# Remodelling an antibody Fv against an Empedobacter type B sorting domain

Target, T9SS type B sorting domain-containing protein from Empedobacter (possibly one domain of it): MSKFLTAYPNAVIEIYDRFEKNVKTITQADQFIWDGRIRGKSVPTDNYWYVIKLNDEQTKSGSILIKIR

Starting binder, an antibody Fv, VH then VL: VH: EVQLVESGGGLVRPGRSLRLSCTVSGFTFSFHAMSWVRQAPGKGLEWISFIGNEADDYTKEYAASVKGRFTISRDDSKNIAYLQMNSLKTEDTAVYYCTRAELLMSGGRLLYLMDVWGQGTTVTVSS VL: DIQMTQSPSSLSASVGDRVTITCRTSQDIDTSLAWYQQKPGKAPKLLIFDADELQTGVPSRFSGSGSGTVFTLTISSLQPEDFAAYYCQQYRKFPWTFGQGTRLEIK

Backbone model:
């Protein structure tokens, strides 16, 4: 999740749970950082997936396992 | 059902080349990184190579024992990962496993974790 | 590189016993440690990741603990199918490294 995002300041990262619900959107305003919490509560330990929208035409996706202690 | 099936092993003489394939099914291949691990007869496990997915810019890593001789690659359209092994030595004799690597977010870190293994293919390098 | 040392190298135990295997690392890896089980002639199987998190489908008699440089795998009541080799592995940094393994045998 990586240094190439510095070339795409308008990039948006969306995190989805296993029910295809968008649980978090991460942007340059967040410095592309997220602590795994929504309103102070940790998301459940589970497999999620991410979609990186670099611009209107380019997306990249992957699987992510999240465990917040 | 997630499956990883290695192929391409065999008996070869030192100095020759061999390409291993790992055919995957039951998951979206482009979402995951991949790795190769080997195990010499009667010995422990040795990690040898890693390749990230497209979102990780296909970043590659190699163990010192194989760097410059082995090349990891992948073809996401075919659901196959590859290990090209050149200049083979007798010490490369092992069972070769491909593994799926999952990105893990924990403790403020993003790291890869091998979560699924194939059954392995045997490479024997002998005069 | 991060060296991984398991103890004991081999262990004999009876069905129903509680067994503990220790993994020590040469550097602080926080909790970036996995445990694998390997039966003869088979591929390794992930048991535990992040030091203490049980992989899906792994029986609850397996547990892990530790952080930093010392980690343990515990089987609370040994079953016949648990006789295997066990490996710890760090994924904190490349090159990924494994412990030398622990062979668990039936007494």
């Amino acid at each position: 999740m990586s240094k190439f995002l510095t070339a795409y300041p308008n990039a948006v990262i969306e995190i989805y749970d296993r029910f295809e619900k968008n649980v978090k959107t991460i942007t340059q305003a967040d410095q592309f950082i997220w602590d795994g919490r929504i309103r102070g509560k940790s998301v459940p330990t589970d497999n999620y997936w991410y979609v990186i929208k670099l611009n209107d035409e380019q997306t990249k996706s992957g699987s992510i396992l999240i465990k917040i202690r | 059902e997630v499956q990883l099936v290695e192929s391409g092993g065999g008996l070869v003489r030192p100095g020759r080349s061999l390409r291993l394939s790992c055919t995957v099914s039951g998951f979206t291949f482009s979402f995951h990184a991949m790795s190769w691990v080997r195990q010499a007869p009667g010995k422990g496990l040795e990690w040898i190579s890693f390749i990230g997915n497209e979102a990780d810019d296909y970043t590659k890593e190699y163990a010192a024992s194989v760097k410059g001789r082995f090349t990891i690659s992948r073809d996401d359209s075919k659901n196959i990962a590859y290990l090209q092994m050149n200049s083979l030595k007798t010490e490369d004799t092992a069972v070769y496993y491909c593994t799926r690597a999952e990105l893990l977010m924990s403790g403020g870190r993003l790291l890869y974790l091998m979560d699924v293994w194939g059954q392995g293919t045997t490479v024997t390098v002998s005069s | 590189d991060i060296q991984m040392t398991q103890s004991p190298s081999s262990l004999s135990a009876s069905v129903g016993d509680r067994v503990t295997i220790t993994c020590r690392t040469s550097q602080d890896i926080d909790t970036s440690l996995a445990w694998y089980q390997q039966k003869p002639g088979k591929a390794p199987k992930l048991l535990i990741f992040d030091a203490d998190e049980l992989q899906t489908g792994v029986p609850s008699r397996f547990s892990g603990s530790g952080s930093g440089t010392v980690f343990t795998l515990t089987i609370s009541s040994l079953q016949p199918e648990d006789f295997a080799a066990y490996y710890c592995q760090q994924y904190r940094k490349f090159p990924w490294t494994f412990g030398q393994g622990t062979r668990l045998e039936i007494k």

Binder residues carry the prefix H: or L:, target residues carry none, and numbering is sequential along each chain, not an antibody scheme. Structures and binding changes alike come from a computational model that scores predicted interfaces; nothing here was measured.

The site centres on the target strand from K60 to K67. Its serines and glycine (S61, G62, S63) lead into a greasy stretch (I64, L65, I66), and then into basic K67 and, in the following loop, R69. Y50 on another strand, F4 on a helix, and M1 and W34 in loops complete the surface. In the starting model, the backbones of H:F31, H:L103 and H:M105 hydrogen-bond to the backbone of this strand. H:M105 also covers W34, I64 and I66, H:D57 forms a salt bridge with K60, and the acidic residues L:D50, L:D52 and L:E53 meet K67, the first two also reaching R69.

## H:E102Q

Taken on its own, H:E102Q was predicted to favor binding. In CDR-H3, E102 had hydrogen-bonded to S63 and to the backbone of I64 and L65. Q102 kept the S63 bond, added one to that residue's backbone and still touched L65, but lost the other two. The contact count does not explain the gain. One inference is that glutamate's charge had no basic partner here, so a neutral amide suited the spot better. Q102 was carried forward.

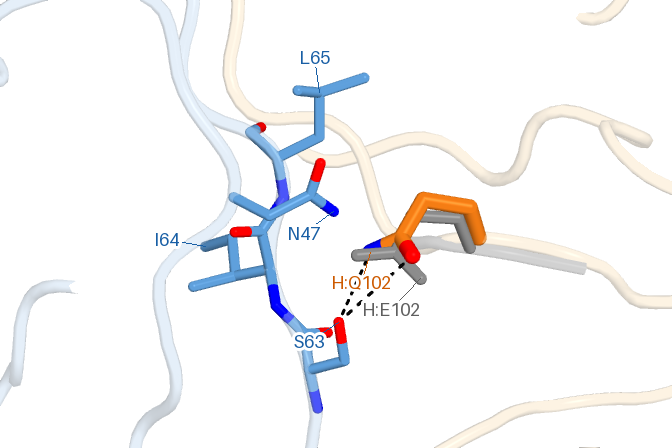
Close-up of H:E102Q with target residues N47, S63, I64 and L65; the old side chain is gray, the new one orange and the target blue. These views use one predicted model apiece and draw its polar contacts as dashes; the description keeps to bonds found in a majority of the models.

## H:Q102H/M105L

Mutant: H:Q102H/M105L; predicted classification: affinity-reducing. H102 kept a hydrogen bond to the S63 side chain but lost the one to its backbone, while gaining contact with S63 and I64. Nearby, L105 still covered W34, I64 and I66 and kept its backbone bonds to L65 and K67, giving up only a contact with D35. The lost hydrogen bond may have mattered, but the pair leaves the blame undivided. Neither mutation was kept.

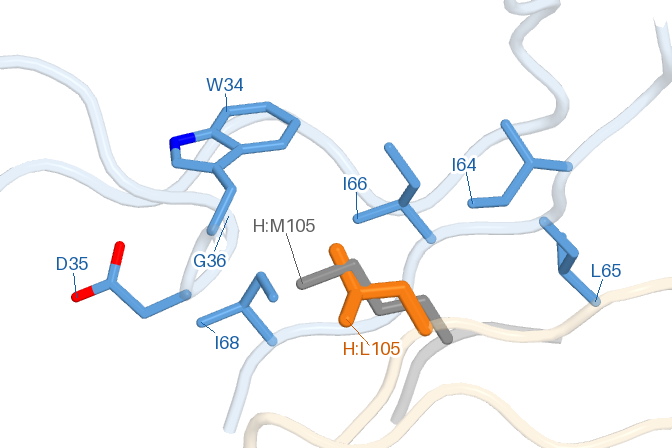
Close-up of H:M105L with target residues W34, D35, G36, I64, L65, I66 and I68.

## H:M105L/G107D

Engagement of the target by the H:M105L/G107D variant was predicted to intensify. L105 made the same contacts as in the previous variant. The new feature lay further along CDR-H3, where G107 had only grazed K67. D107 formed a salt bridge with R69 and hydrogen-bonded to that residue's backbone. Placing a negative charge beside an arginine is a plausible source of the gain, though leucine's share cannot be separated. Both mutations joined the best design so far, alongside Q102.

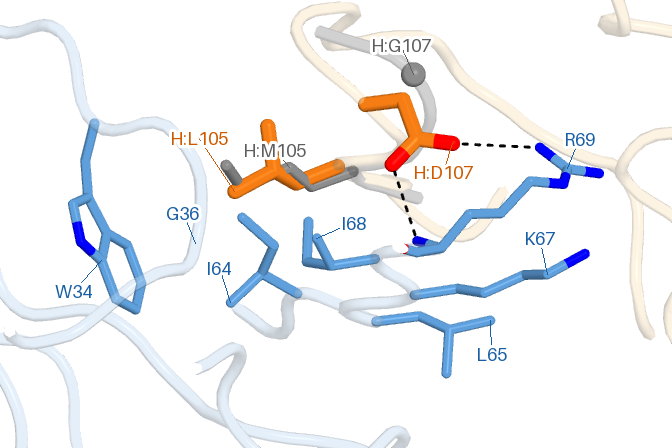
Close-up of H:M105L/G107D with target residues W34, G36, I64, L65, K67, I68 and R69.

## H:H32Y

In this model, H:H32Y appeared to leave the binder about as good at binding the target as before. H32, in CDR-H1, rested against S63. Y32 did the same and added a hydrogen bond to it, while H:Q102 also came into contact with S63. Since S63 was already hydrogen-bonded by Q102, one more polar contact may have been largely redundant. The histidine stayed.

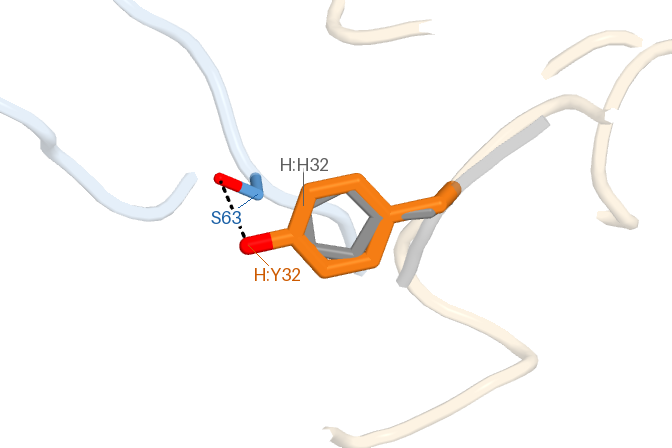
Close-up of H:H32Y with target residue S63.

## H:A55V/L103D

According to the structural model, H:A55V/L103D decreased binding to the target. V55, in CDR-H2, reached more of the surface than alanine had, touching F4 and K60 as well as Y50, but the neighboring H:N53 lost its hydrogen bond to Y50. In CDR-H3, D103 kept its backbone bonding to L65 and its contact with I64, and lost L103's contact with M1. A charged side chain against isoleucine is a poor match, which may account for some of the loss; the share of each mutation is unknown. The best design so far was unchanged.

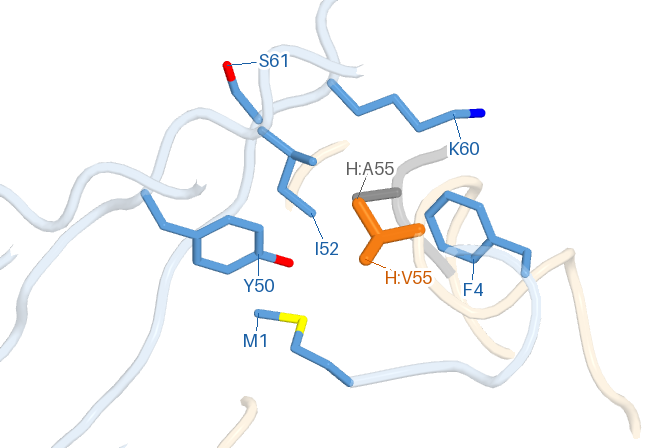
Close-up of H:A55V with target residues M1, F4, Y50, I52, K60 and S61.

## H:L103V

On the matter of H:L103V, predicted binding suffered badly, a large drop for one small change. V103 kept the backbone bonding to L65 and the contact with I64 but, like D103, no longer touched M1. On the light chain, L:T31 lost a hydrogen bond to R69. Valine is smaller than leucine and still greasy, so lost bulk is the natural inference, although these contacts seem too modest to explain the whole fall. Leucine was retained.

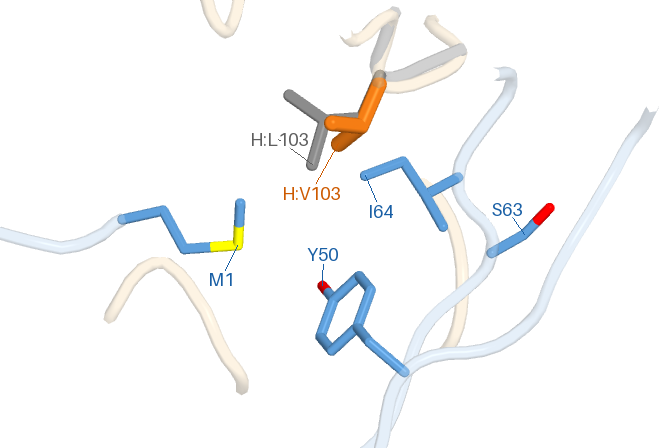
Close-up of H:L103V with target residues M1, Y50, S63 and I64.

## H:E54D/S106T

Taken as a pair, H:E54D/S106T was predicted to favor binding. E54, in CDR-H2, had lain against K60 without a salt bridge. D54 formed one, and its backbone also hydrogen-bonded to K60. In CDR-H3, T106 simply kept serine's hydrogen bond to the backbone of K67. The hydrogen bond between L:T31 and R69 disappeared. The new ion pair makes D54 the likelier contributor, but the two were not tested apart. Both were carried forward.

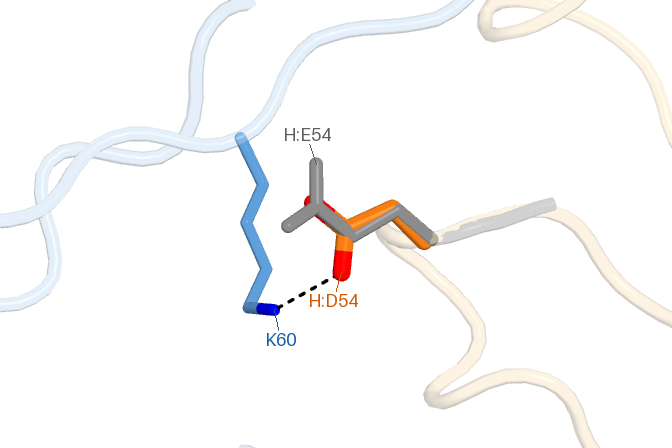
Close-up of H:E54D with target residue K60.

## H:D54E/L103V

Mutant: H:D54E/L103V; predicted classification: affinity-reducing. This variant restored glutamate at 54, and with it went both the salt bridge and the backbone hydrogen bond to K60. V103 listed the same contacts as L103 in the current best, I64 and the backbone of L65, so this time no lost M1 contact separated them. The missing ion pair fits the decline, but so does the earlier result for valine at 103. The best design so far kept D54 and L103.

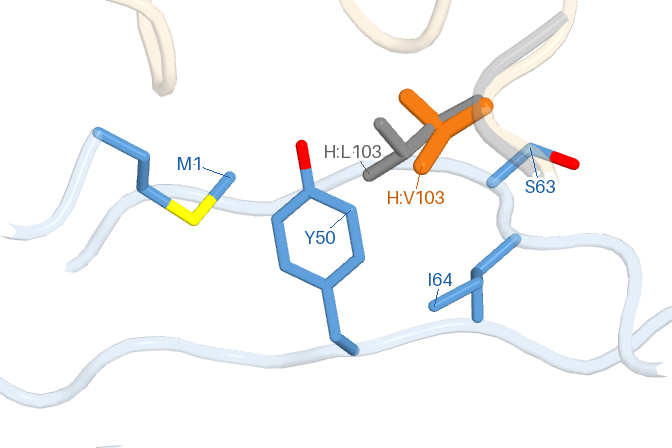
Close-up of H:L103V with target residues M1, Y50, S63 and I64.

## H:D57I/L105G

Engagement of the target by the H:D57I/L105G variant was predicted to wane. In the current best, D57 of CDR-H2 touched F4 and no longer paired with K60; I57 touched both residues. G105 kept the backbone bonds to L65 and K67 but, with no side chain, lost every contact with W34, I64 and I66. That loss of greasy surface is the more visible cost, though isoleucine's effect was not isolated. Neither mutation was adopted.

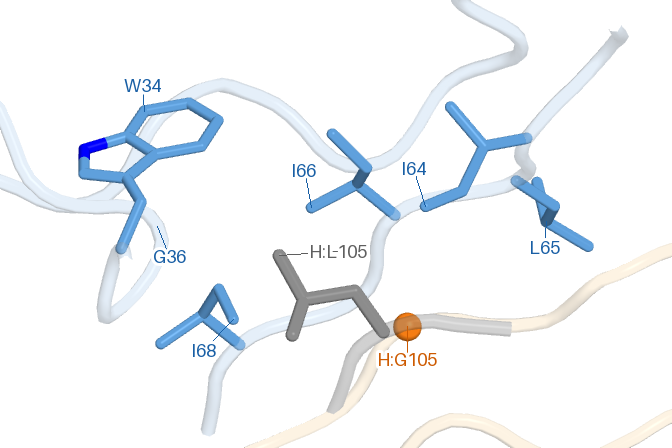
Close-up of H:L105G with target residues W34, G36, I64, L65, I66 and I68.

## H:F31S

In this model, H:F31S appeared to leave the binder neither clearly better nor clearly worse at binding the target. F31, in CDR-H1, lay against S61 and G62, with its backbone bonded to that of S63. S31 preserved the backbone bond, kept G62 and exchanged S61 for W49, while H:H32 lost its contact with S63. The aromatic ring had only small, mostly polar neighbors, so it may have contributed little. The best design so far kept phenylalanine.

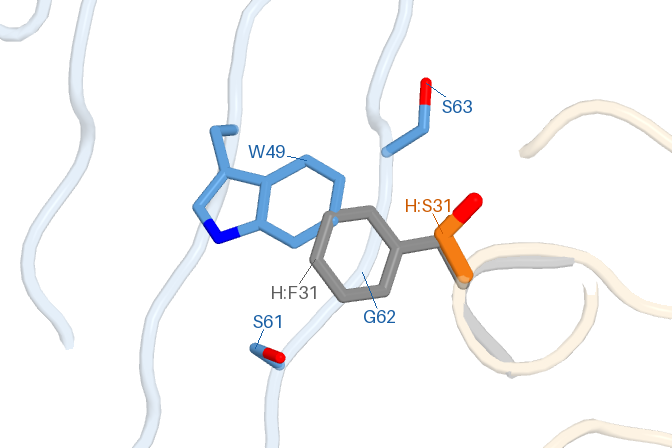
Close-up of H:F31S with target residues W49, S61, G62 and S63.

## H:A55S

According to the structural model, H:A55S left binding to the target about the same. S55 still touched Y50, and added hydrogen bonds to Y50 and to the backbone of S61. Meanwhile, H:N53 lost its own bond to Y50. The new polar contacts were thus partly an exchange, which may be why they brought no clear gain. Alanine stayed.

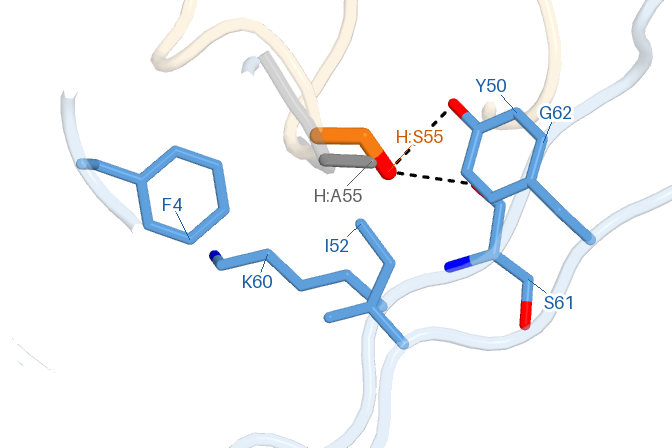
Close-up of H:A55S with target residues F4, Y50, I52, K60, S61 and G62.

## H:D107W/L:T31Q

On the matter of H:D107W/L:T31Q, predicted binding suffered. W107 gave up aspartate's salt bridge and contact with R69, leaving only a marginal approach to K67. On the light chain, T31 of CDR-L1 had touched R69, and Q31 held no steady contact. Both changes loosened the grip on R69; losing the opposite charge is the plainer reason, but the pair does not prove it. D107 and T31 remained.

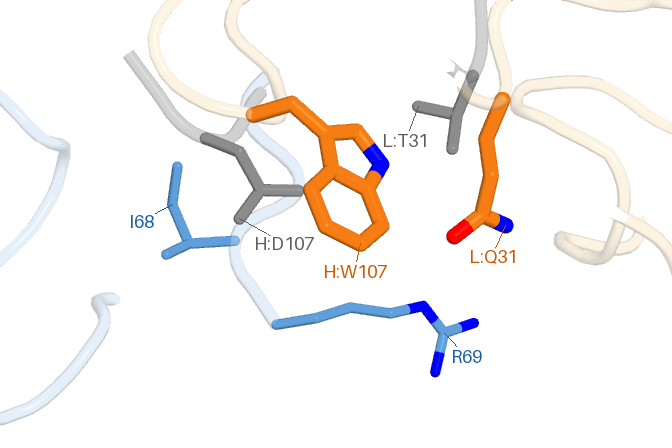
Close-up of H:D107W/L:T31Q with target residues I68 and R69.

## L:D52P

Taken on its own, L:D52P was predicted to be close to binding-neutral. D52, in CDR-L2, formed salt bridges with K67 and R69. P52 could only rest against R69, but neighboring L:E53 gained a salt bridge to that arginine. With L:D50 also pairing with both basic residues, the remaining acids may have covered for the lost one. Aspartate was kept.

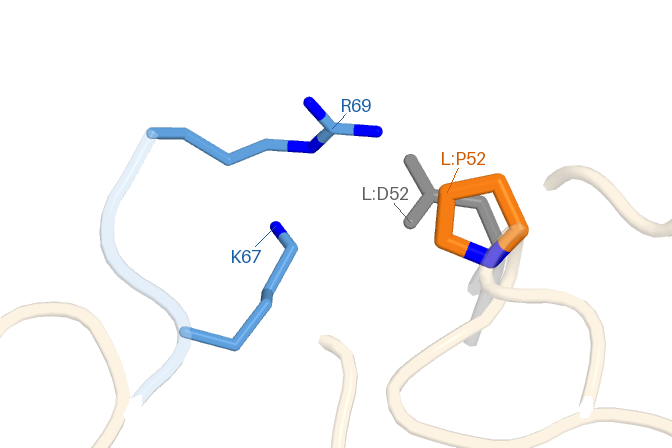
Close-up of L:D52P with target residues K67 and R69.

## H:T59K/D107W

Mutant: H:T59K/D107W; predicted classification: affinity-reducing. Position 59, in CDR-H2, had no steady target contact as threonine or as lysine. W107 touched R69 this time, yet the salt bridge was again gone. Tryptophan's bulk apparently did not make up for the missing charge, although lysine's influence was not tested alone. The best design so far stood.

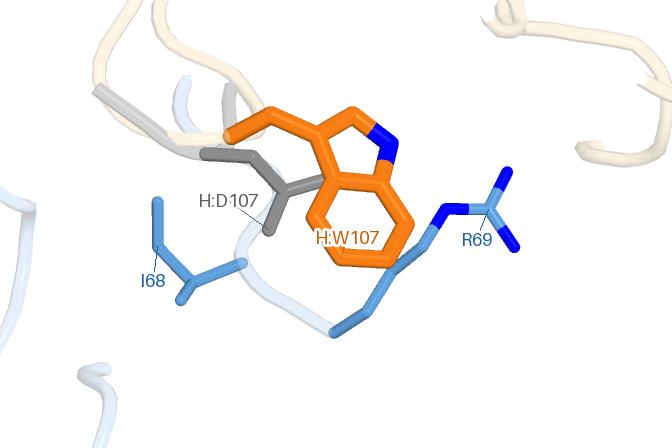
Close-up of H:D107W with target residues I68 and R69.

## H:F31R/D54K

Engagement of the target by the H:F31R/D54K variant was predicted to wane sharply. R31 kept the backbone bond to S63 and lay against W49 and G62, the same contacts S31 had made. K54 lost aspartate's salt bridge and backbone bond to K60 and scarcely approached it, and H:N53 lost its bond to Y50. Lysine facing lysine should repel, a likely contributor, but the added arginine cannot be excluded. Neither mutation was kept.

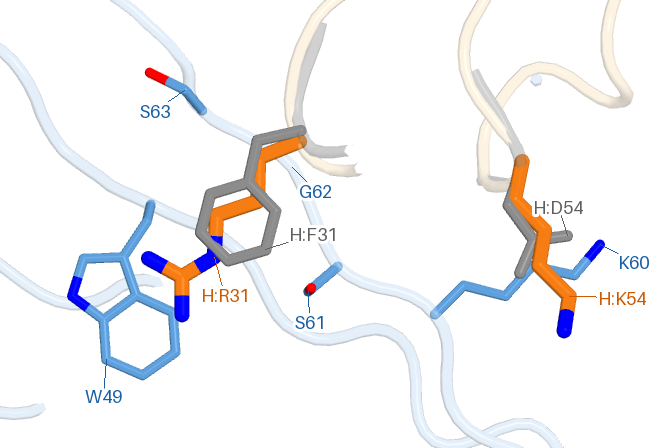
Close-up of H:F31R/D54K with target residues W49, K60, S61, G62 and S63.

## The overall best design

The best design overall was the one carrying H:E54D, H:E102Q, H:M105L, H:S106T and H:G107D, predicted to bind far better than the start. Whether it truly binds is unknown.

Final binder, VH then VL: VH: EVQLVESGGGLVRPGRSLRLSCTVSGFTFSFHAMSWVRQAPGKGLEWISFIGNDADDYTKEYAASVKGRFTISRDDSKNIAYLQMNSLKTEDTAVYYCTRAQLLLTDGRLLYLMDVWGQGTTVTVSS VL: DIQMTQSPSSLSASVGDRVTITCRTSQDIDTSLAWYQQKPGKAPKLLIFDADELQTGVPSRFSGSGSGTVFTLTISSLQPEDFAAYYCQQYRKFPWTFGQGTRLEIK

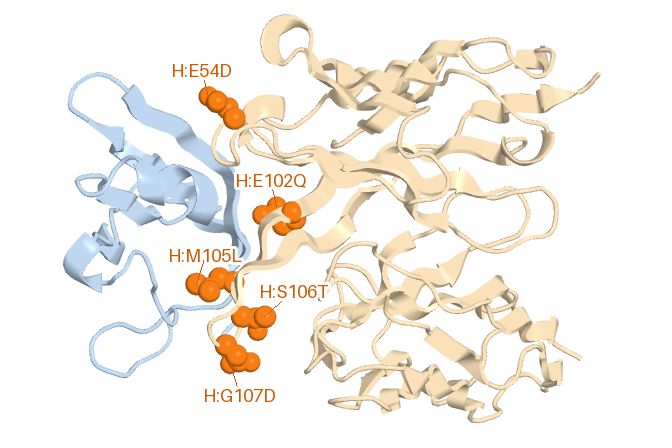
The whole final complex, with the target pale blue, the binder pale orange and the side chains that differ from the start as orange spheres.

## What this target wants from a binder

The predictions favor a CDR-H3 that joins its backbone to the target strand and matches side chains to what lies beside them. Position H:103 wants leucine against I64: valine lost both times, once alone, and aspartate lost in a pair. Position H:105 wants a greasy side chain over W34, I64 and I66; leucine served well, while glycine appeared in a losing pair. At H:102, neutral glutamine, bonded to S63, was favored over glutamate.

Around this core, the target is basic and acids suit it. Aspartate at H:107 answers R69, and tryptophan there lost in both pairings. Aspartate at H:54 answers K60; glutamate and lysine there both came in losing pairs, so the preference is probable, not proven. L:D50, L:D52 and L:E53 share K67 and R69, with enough overlap that D52 alone seemed dispensable.

H:31, H:32 and H:55 tolerated the single changes tried, so they look like places to adjust other properties. What to avoid is trimming or charging the leucine at H:103, stripping the side chain from H:105, and setting positive charge against K60 or giving up negative charge beside R69.